Changing an antibody Fv against a Chlamydiota XRE family transcriptional regulator

Target sequence: MAKKDERRKNPILIEFAKKVRSRRYELGLTQEKLAEIAEFHVNFIGGIERATRNPSLISIVKLASALKINLRDLIPFK

Starting Fv, heavy and light variable domains: VH: QVQLQQSGDDLVKPGASVKLSCKASGYTFTTYNLDWIKQRPGQGLEWIGRIVPELDKIYYNEIFKGKATLTVDISSSTAYIQLSSLSSEDSAVYFCARVRILVASLDYWGQGTSVTVSS VL: DIQMTQSPASLSASVGETVTITCRTSGDEDPLVAWYQQKQGKSPQLLVYNTDDLADGVPSRFSGSGSVTQYTLKISSLQPEDFGNYYCQHLGPGSLTFGGGTKVEIK

Computed backbone of the complex, before any changes:
């Protein structure tokens, strides 16, 4: 009952979450290690991967750098 | 276009070692991870390990530590698996497979190399 | 440590039927699940990635779904070329686990 994040998630955030998690897993990183590299709290990474957070442009740039991938590949667009 | 060409099948003696190769072509070798998978006759797929060139890291399934050693030669775009102290349980087909970027799945597979450990 | 339980181990079906294959995981987060088809004597081929995305060239009669701990591959209107073995795959950080497999046979 405490969580309502699965009911009405934005499709853009869902696709972004999949990309972030997939790349993190490809690199063998825990959420804690990714948070350390990107200089975020681990709860922020968790929120990204659950599609409950809408990250700022600056946060997306930091994530792309930490995940060693081009920003354009991480952005979910057509 | 993307191709993973594996070395030929081997018949080996118990207690010996064998080194199998997987030569990649049709893509930028260092930007993709490469996995090794074991399949014994009539059995399912077992993940052995992953080579992550971007981090200069290799990850192993715990049950294959001490049995399998993964290496790469970047200049020849070739991944290797060495299997040591061979026994009948190591008789299997060994696949290499490429990890597709951002989708974390194995999109291209080599043809497999059959290793038979004679008794 | 994520465990995968794939069911059923085998099933028999006729051409034109719809079948489902299930994988259950023990994880506490939504895992990324892929599905593979393997014909006898061949390498596996990717069908579905990221739980519900079809790989290029895969017919639309294949579909994936699921969340949290249960994931399903559905094959609608089975064709003769669909008989074979199917494996789910769960991904973890620097690790990968296959389900035990499902053999789909012609009835």
């Amino acid at each position: 009952m405490a969580k309502k994040d699965e009911r009405r998630k934005n499709p853009i955030l869902i696709e972004f979450a999949k990309k972030v998690r997939s790349r993190r897993y490809e690199l063998g990183l825990t959420q804690e290690k990714l948070a350390e590299i990107a200089e975020f709290h681990v709860n922020f990474i968790g929120g990204i991967e659950r599609a409950t957070r809408n990250p700022s442009l600056i946060s997306i740039v930091k994530l792309a750098s930490a995940l060693k991938i081009n920003l354009r590949d991480l952005i979910p667009f057509k | 276009q993307v191709q993973l060409q594996q070395s030929g099948d081997d018949l080996v003696k118990p207690g010996a070692s064998v080194k199998l190769s997987c030569k990649a072509s049709g893509y930028t070798f260092t930007t993709y991870n490469l996995d090794w998978i074991k399949q014994r006759p009539g059995q399912g797929l077992e993940w052995i390990g992953r080579i992550v060139p971007e981090l200069d890291k290799i990850y192993y399934n715990e049950i294959f530590k001490g049995k399998a050693t993964l290496t790469v030669d970047i200049s020849s775009s070739t991944a290797y698996i060495q299997l040591s102290s061979l026994s009948s349980e190591d008789s299997a087909v060994y696949f290499c497979a490429r990890v597709r970027i951002l989708v974390a799945s194995l999109d291209y597979w080599g043809q497999g190399t059959s290793v038979t450990v004679s008794s | 440590d994520i465990q995968m339980t794939q069911s059923p181990a085998s099933l028999s079906a006729s051409v034109g039927e719809t079948v489902t294959i299930t994988c259950r995981t023990s994880g506490d987060e939504d895992p990324l699940v892929a599905w593979y088809q393997q014909k006898q004597g061949k390498s596996p081929q990717l069908l579905v990635y990221n739980t519900d995305d079809l790989a290029d060239g895969v017919p639309s009669r294949f579909s994936g779904s699921g969340s949290v701990t249960q994931y399903t591959l559905k094959i609608s209107s089975l064709q003769p070329e669909d008989f074979g073995n199917y494996y789910c795959q769960h991904l973890g950080p620097g690790s990968l686990t296959f389900g035990g497999g499902t053999k789909v046979e012609i009835k």

The site on this regulator centered on the helix carrying Lys18 to Leu27, with Lys68, Ile69 and Asp73 alongside. At the start, heavy CDR3 hydrogen-bonded through its backbone to target Ser22 and Glu26, heavy CDR2 covered target Leu27, and the light loops met target Lys18, Arg21 and Tyr25.

All structures and binding outcomes here were computed predictions, and none was measured in an assay. Numbering is sequential along each chain. Antibody residues are labeled heavy or light, and the baseline means the best design so far.

In round 1, the binder with heavy Leu55Ala was predicted to be a far weaker hit than the baseline. This CDR2 leucine had rested against target Leu27 and Lys68, and with alanine no reliable pose emerged. A methyl group was probably too small to cover that surface.

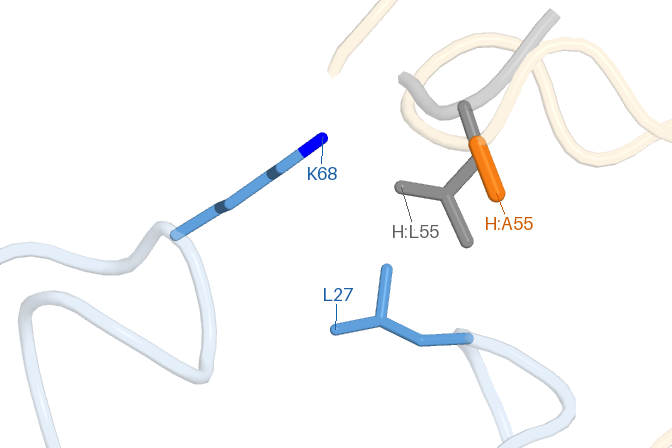
Heavy Leu55Ala beside target Leu27 and Lys68, with the old side chain gray, the new one orange and target residues blue. Throughout, dashed lines are the polar contacts of just the one model drawn; the description keeps to bonds found in a majority of the models.

For heavy Leu102Gly in round 2, the predicted binding outlook was positive, and it became the baseline. The CDR3 leucine had touched target Lys19, Arg23, Ile69 and Asp73. Glycine gave up those contacts and a backbone hydrogen bond to target Ser22, but kept the one to Glu26. Meanwhile heavy Ile101 reached target Ile69 and heavy Tyr59 settled against target Leu27, so losing the bulk may have let the neighbors seat better.

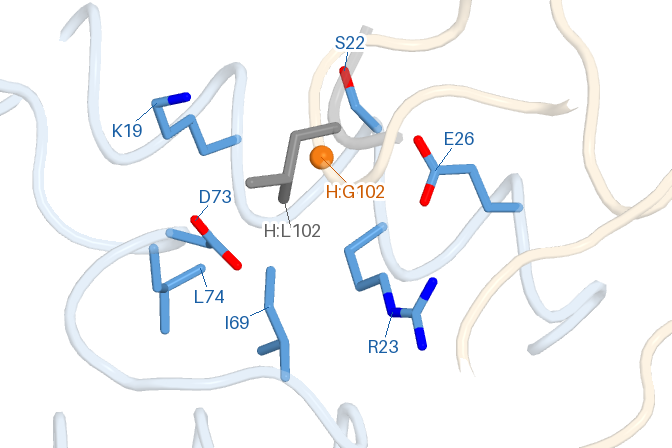
Heavy Leu102Gly with target Lys19, Ser22, Arg23, Glu26, Ile69 and Asp73.

Round 3 tried light Asn50Lys, whose predicted affinity seemed the same as the baseline's, so it was not kept. The CDR2 asparagine had only grazed target Lys18 and Ser22, and lysine only grazed Lys19. Light Leu32 shifted from target Arg21 and Ser22 to Lys18. Apparently little depended on such marginal contact.

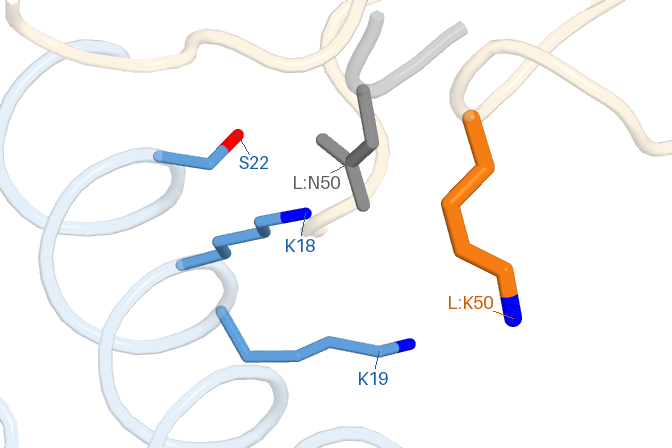
Light Asn50Lys near target Lys18, Lys19 and Ser22.

The computed effect of heavy Asn33Tyr, in round 4, was strongly unfavorable for binding. The CDR1 asparagine had hydrogen-bonded to the backbone of target Glu26, whereas the variant could not be placed with confidence. A large ring likely did not fit where a short amide had reached the main chain.

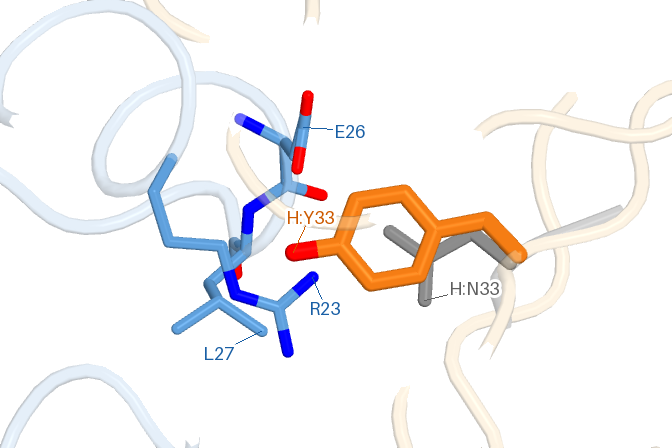
Heavy Asn33Tyr laid onto the earlier design's pose, with target Arg23, Glu26 and Leu27.

With light Pro93Tyr in place in round 5, modelled binding was weaker than for the baseline. The CDR3 proline had lain against target Tyr25, and tyrosine extended that contact to Gly28, Leu29 and Thr30. However, target Tyr25 lost its packing with light Leu91 and its backbone bond to light Gly94, and heavy Ile101 left target Arg23. Proline's rigidity may have mattered more than the added surface.

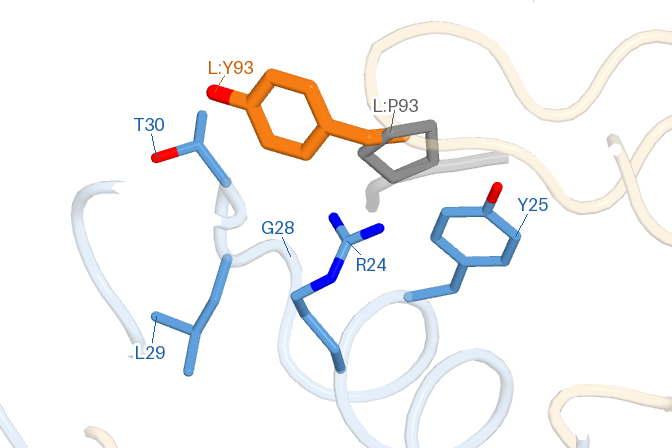
Light Pro93Tyr with target Tyr25, Gly28, Leu29 and Thr30.

Round 6 examined heavy Arg100Gly. It enhanced predicted binding and joined the baseline. Both residues merely brushed target Glu26 from CDR3, so the benefit was probably indirect. Light Leu91 now met target Glu26 and light Asp53 formed a salt bridge with target Lys18, although light Asp52 came near the like-charged target Glu15 and heavy Tyr59 stopped packing on target Leu27. Removing a bulky cation may have helped the loop settle against a largely basic surface.

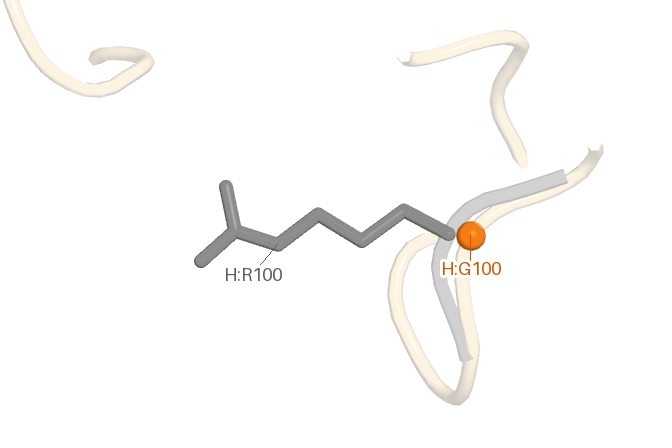
Heavy Arg100Gly, with no target residue close enough to be drawn.

The round 7 binder, with heavy Tyr59His, was a weaker predicted hit than the baseline. The CDR2 tyrosine had hydrogen-bonded to the backbone of target Leu27 and leaned on Gly28, while histidine held no steady contact. The shorter side chain presumably reached that edge of the site less easily.

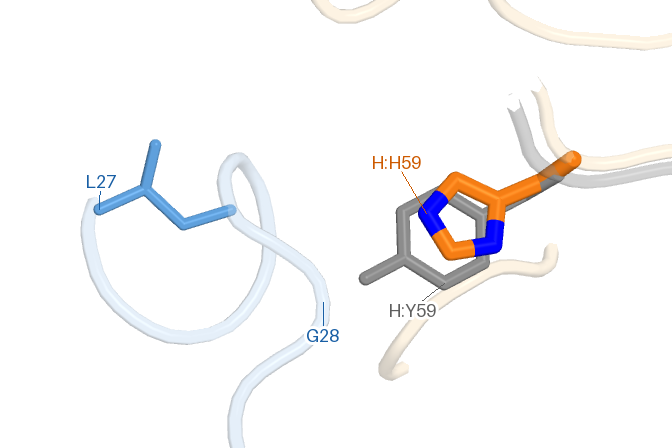
Heavy Tyr59His near target Leu27 and Gly28.

Round 8 combined heavy Glu54Val, heavy Val103Phe and light Asp53Asn. The predicted outlook was positive, and all three entered the baseline. Heavy position 54 still lay against target Lys68, and heavy position 103 kept its backbone bond to target Glu26. In light CDR2, Asp53 had paired with target Lys18 while sitting near the like-charged Glu15, whereas neutral asparagine hydrogen-bonded to both. Light His90 also gained contact with target Tyr25, while heavy Tyr59 left target Gly28 and light Leu32 left target Ser22. Relief of repulsion was a plausible contributor, but no change was tested alone, so none could take the credit.

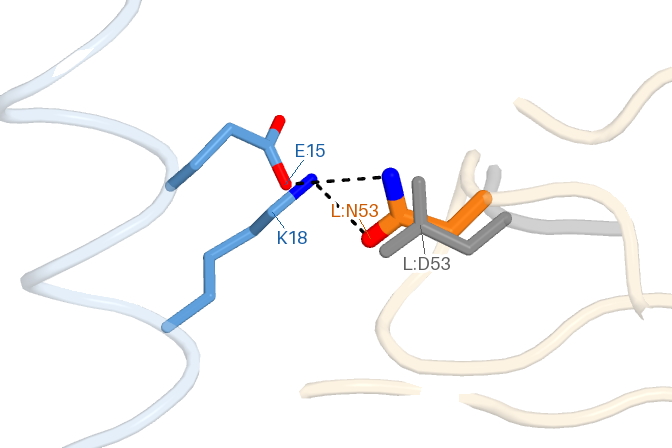
Light Asp53Asn with target Glu15 and Lys18.

Heavy Val99Leu, in round 9, appeared to lower predicted affinity relative to the baseline. Both side chains packed against target Glu26 from CDR3. Heavy Tyr59 and light Leu32 gained some packing, while light His90 lost target Tyr25. The contacts did not clearly explain the drop, though the longer leucine may have crowded the loop.

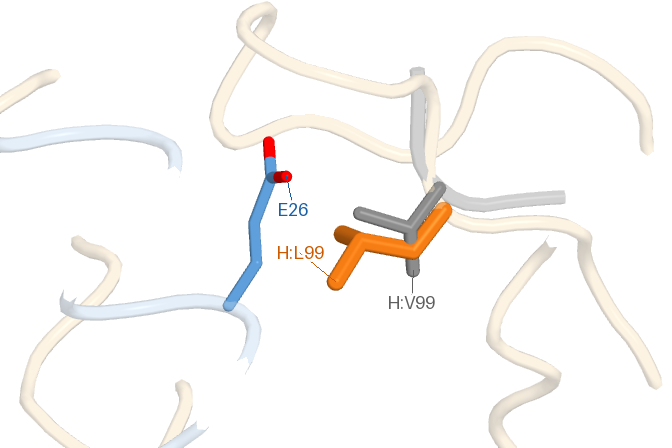
Heavy Val99Leu beside target Glu26.

In round 10, the computed effect of heavy Leu55Val was neutral, and leucine stayed. Valine kept the contact with target Lys68 but not Leu27. Heavy Tyr59 lost its hydrogen bond to target Leu27, while the backbone of light Asn50 gained one to target Lys18. Set against alanine, this suggested that a branched hydrophobic side chain was enough here.

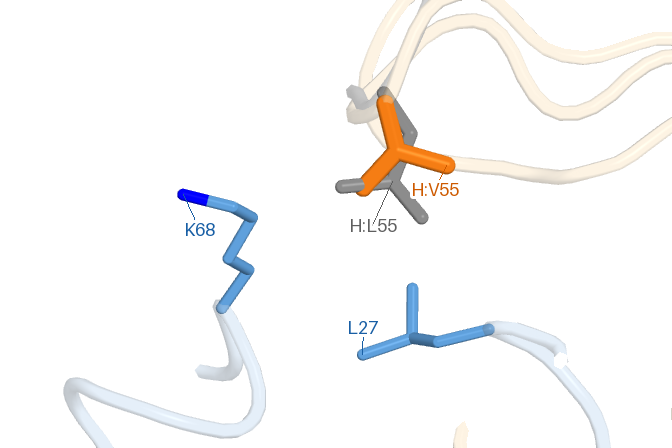
Heavy Leu55Val with target Leu27 and Lys68.

With light Leu91Asp in round 11, predicted binding fell below the baseline. The CDR3 leucine had touched target Tyr25 and Glu26, and aspartate kept only Tyr25. Despite some new packing elsewhere, heavy Ile101 lost target Arg23 and light His90 lost target Tyr25. A carboxylate was probably a poor fit between an aromatic ring and another acid.

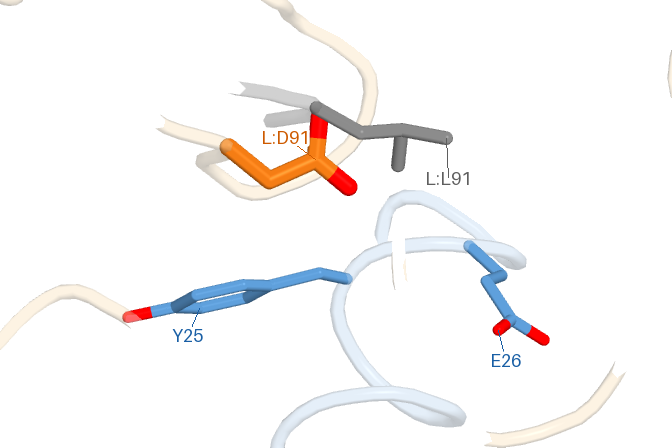
Light Leu91Asp with target Tyr25 and Glu26.

Round 12 examined heavy Leu55Ser, light Leu32Arg and light Leu91Met, which together greatly diminished predicted binding. No trustworthy pose remained. Heavy Leu55 had covered target Leu27 and Lys68, light Leu32 in CDR1 had covered target Lys18 and Arg21, and light Leu91 had covered target Tyr25 and Glu26. The small serine recalled the alanine result, and arginine would have faced positive charges, but the blame could not be divided.

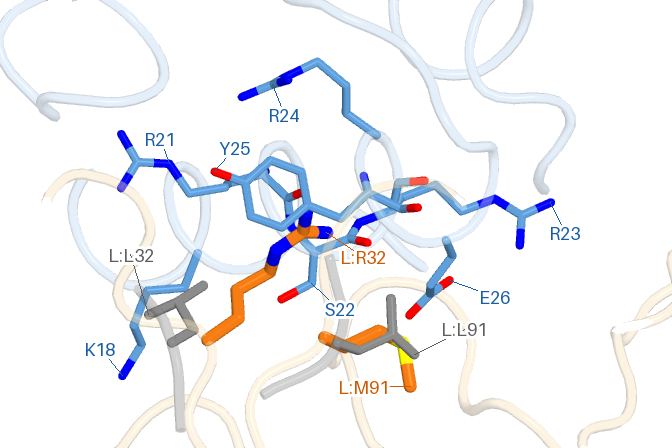
Light Leu32Arg and Leu91Met laid onto the earlier design's pose, with target residues including Lys18, Arg21, Tyr25 and Glu26.

In round 13, the binder with heavy Thr31Lys, heavy Gly102Asp and light Gly94Leu was predicted to be a far weaker hit than the baseline. Heavy Lys31 formed a salt bridge with target Asp73 where threonine had grazed Arg23, and light Leu94 turned a glancing contact with target Gly28 into packing. But heavy Asp102 only brushed target Ser22, the backbone bonds from heavy positions 102 and 103 to target Glu26 vanished, and heavy Ile101 left target Arg23 and Ile69. Disruption of heavy CDR3 seemed the likeliest cause, though no single change was isolated.

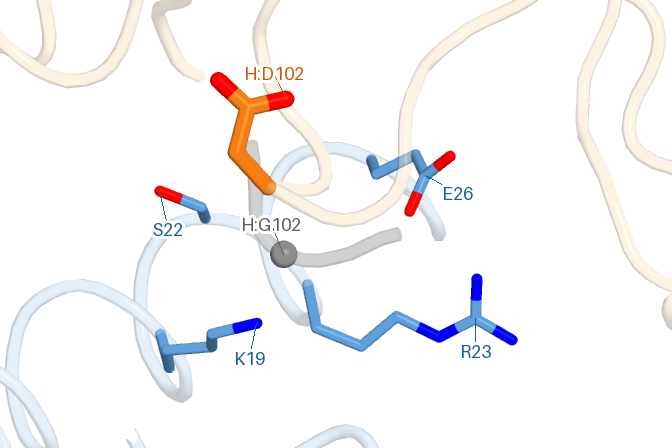
Heavy Gly102Asp with target Lys19, Ser22, Arg23 and Glu26.

The predicted outlook for heavy Thr31Ser in round 14 was neutral, leaving the baseline unchanged. Threonine had scarcely reached target Arg23 from CDR1, and serine made no lasting contact. Light Glu29 lost a hydrogen bond to target Tyr25 as light Asn50 gained one to target Lys18. Heavy position 31 looked peripheral.

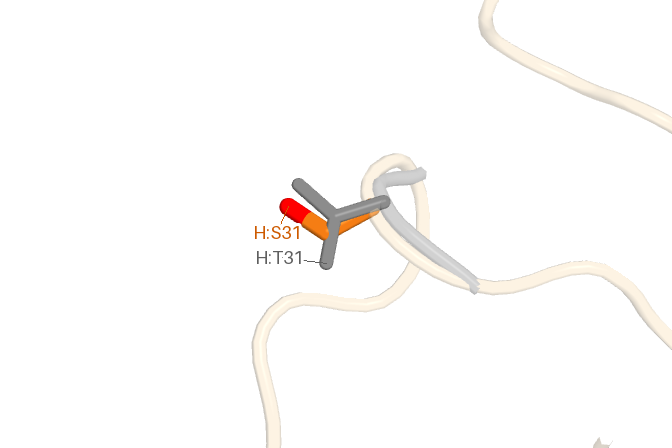
Heavy Thr31Ser, with no target residue near enough to be drawn.

Round 15 brought together heavy Tyr59His, heavy Gly102Asp and light Asp30Pro, and predicted affinity appeared far lower than the baseline's. This time histidine kept the bond to the target Leu27 backbone. Proline in light CDR1 packed against target Arg21 but lost the backbone hydrogen bond to it. Heavy Asp102 again lacked glycine's bond to target Glu26, heavy Ile101 again left target Arg23 and Ile69, and heavy Asn33 switched from the backbone of target Glu26 to its side chain. The repeated pattern cast suspicion on aspartate near target Glu26, although histidine had already been costly alone.

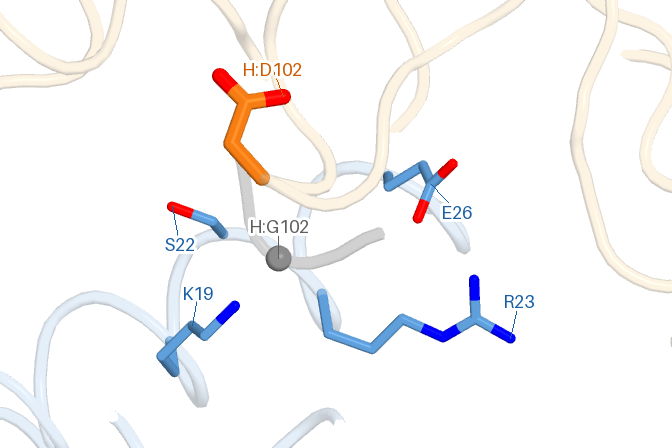
Heavy Gly102Asp near target Lys19, Ser22, Arg23 and Glu26.

The modelled effect of heavy Tyr59Asn, in round 16, was unfavorable. Asparagine lost the bond to the target Leu27 backbone and found no stable replacement. Light His90 also left target Tyr25, while light Leu32 regained target Ser22. As with histidine, shorter reach was a likely cause, though round 10 had shown that this bond could be lost without a net predicted cost.

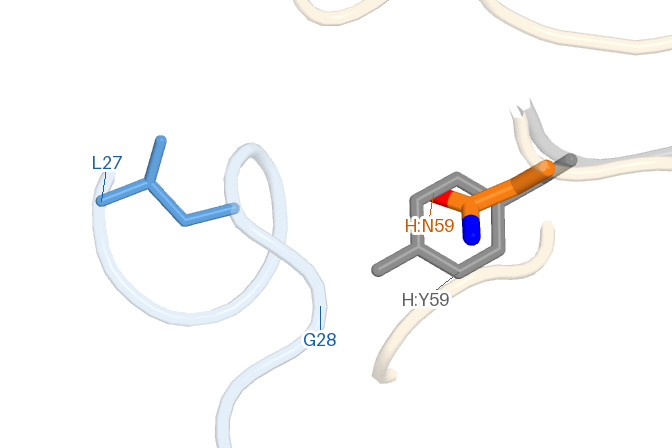
Heavy Tyr59Asn near target Leu27 and Gly28.

With light Asn50Gln in round 17, predicted binding was about the same as for the baseline, and asparagine stayed. Glutamine kept the packing on target Lys18 and the hydrogen bond to Ser22, and added backbone-mediated bonds with Lys18. Further contacts appeared elsewhere, including heavy Phe103 against target Lys19. As the lysine variant had hinted, this position seemed tolerant, and extra contacts brought no evident gain.

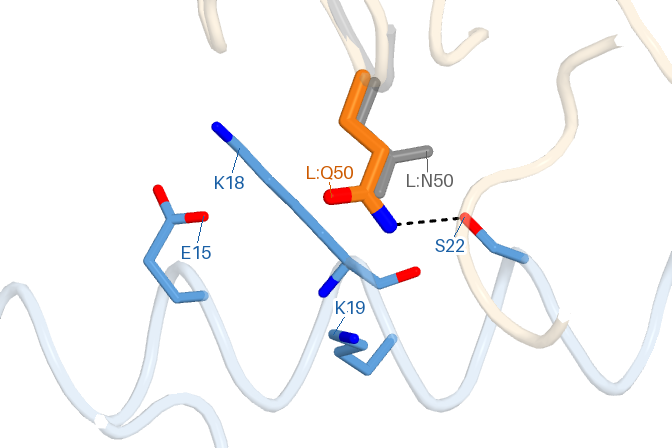
Light Asn50Gln with target Glu15, Lys18, Lys19 and Ser22.

Round 18 examined light Asp30His, which left predicted binding essentially unaffected and was not kept. Both residues bonded to target Arg21 through their own backbone, which probably explained the indifference to the side chain. Light Leu32 gained target Ser22 and light Gly94 bonded to the target Tyr25 backbone, without evident benefit.

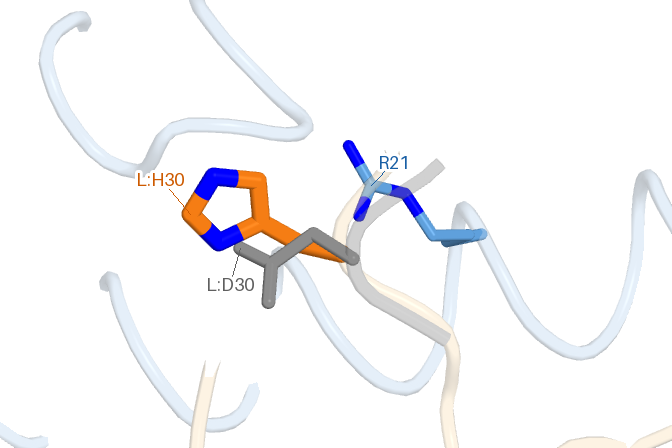
Light Asp30His beside target Arg21.

The best design overall was the round 8 baseline, carrying heavy Glu54Val, Arg100Gly, Leu102Gly and Val103Phe with light Asp53Asn. It was predicted to bind far better than the starting Fv, with a confidently modelled interface.

Final sequence: VH: QVQLQQSGDDLVKPGASVKLSCKASGYTFTTYNLDWIKQRPGQGLEWIGRIVPVLDKIYYNEIFKGKATLTVDISSSTAYIQLSSLSSEDSAVYFCARVGIGFASLDYWGQGTSVTVSS VL: DIQMTQSPASLSASVGETVTITCRTSGDEDPLVAWYQQKQGKSPQLLVYNTDNLADGVPSRFSGSGSVTQYTLKISSLQPEDFGNYYCQHLGPGSLTFGGGTKVEIK

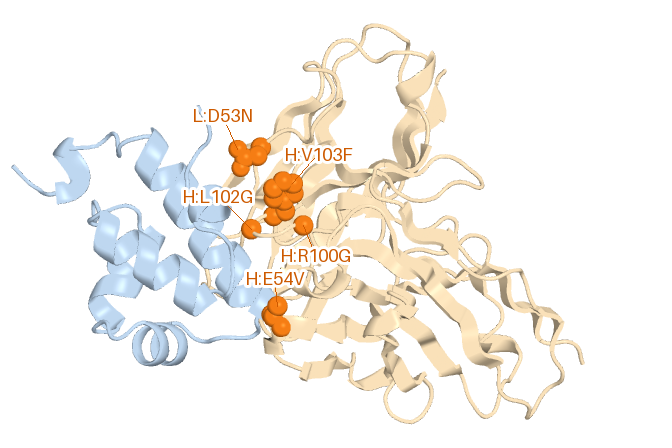
The whole final complex, with the target pale blue, the binder pale orange and side chains that differ from the start as orange spheres.

Taken together, the predictions favored a heavy CDR3 that presented the backbone of positions 102 to 104 to target Glu26, with glycine at 100 and 102, valine at 99, and Ile101 against target Arg23 and Ile69. They also favored a short amide at heavy 33 for the target Glu26 backbone, leucine or valine at heavy 55 against target Lys68, and tyrosine at heavy 59 beside target Leu27. In the light chain, Leu91 and Pro93 suited target Tyr25, and Leu32 lay along target Lys18 and Arg21. Neutral light Asn53 fitted between target Glu15 and Lys18, although its benefit was seen only in combination.

Heavy 31 and light 30 and 50 tolerated the single changes tried. The predictions argued against bulk at heavy 33, alanine at heavy 55, shorter side chains at heavy 59, tyrosine at light 93, and acids near target Glu26, clearly at light 91 and possibly at heavy 102.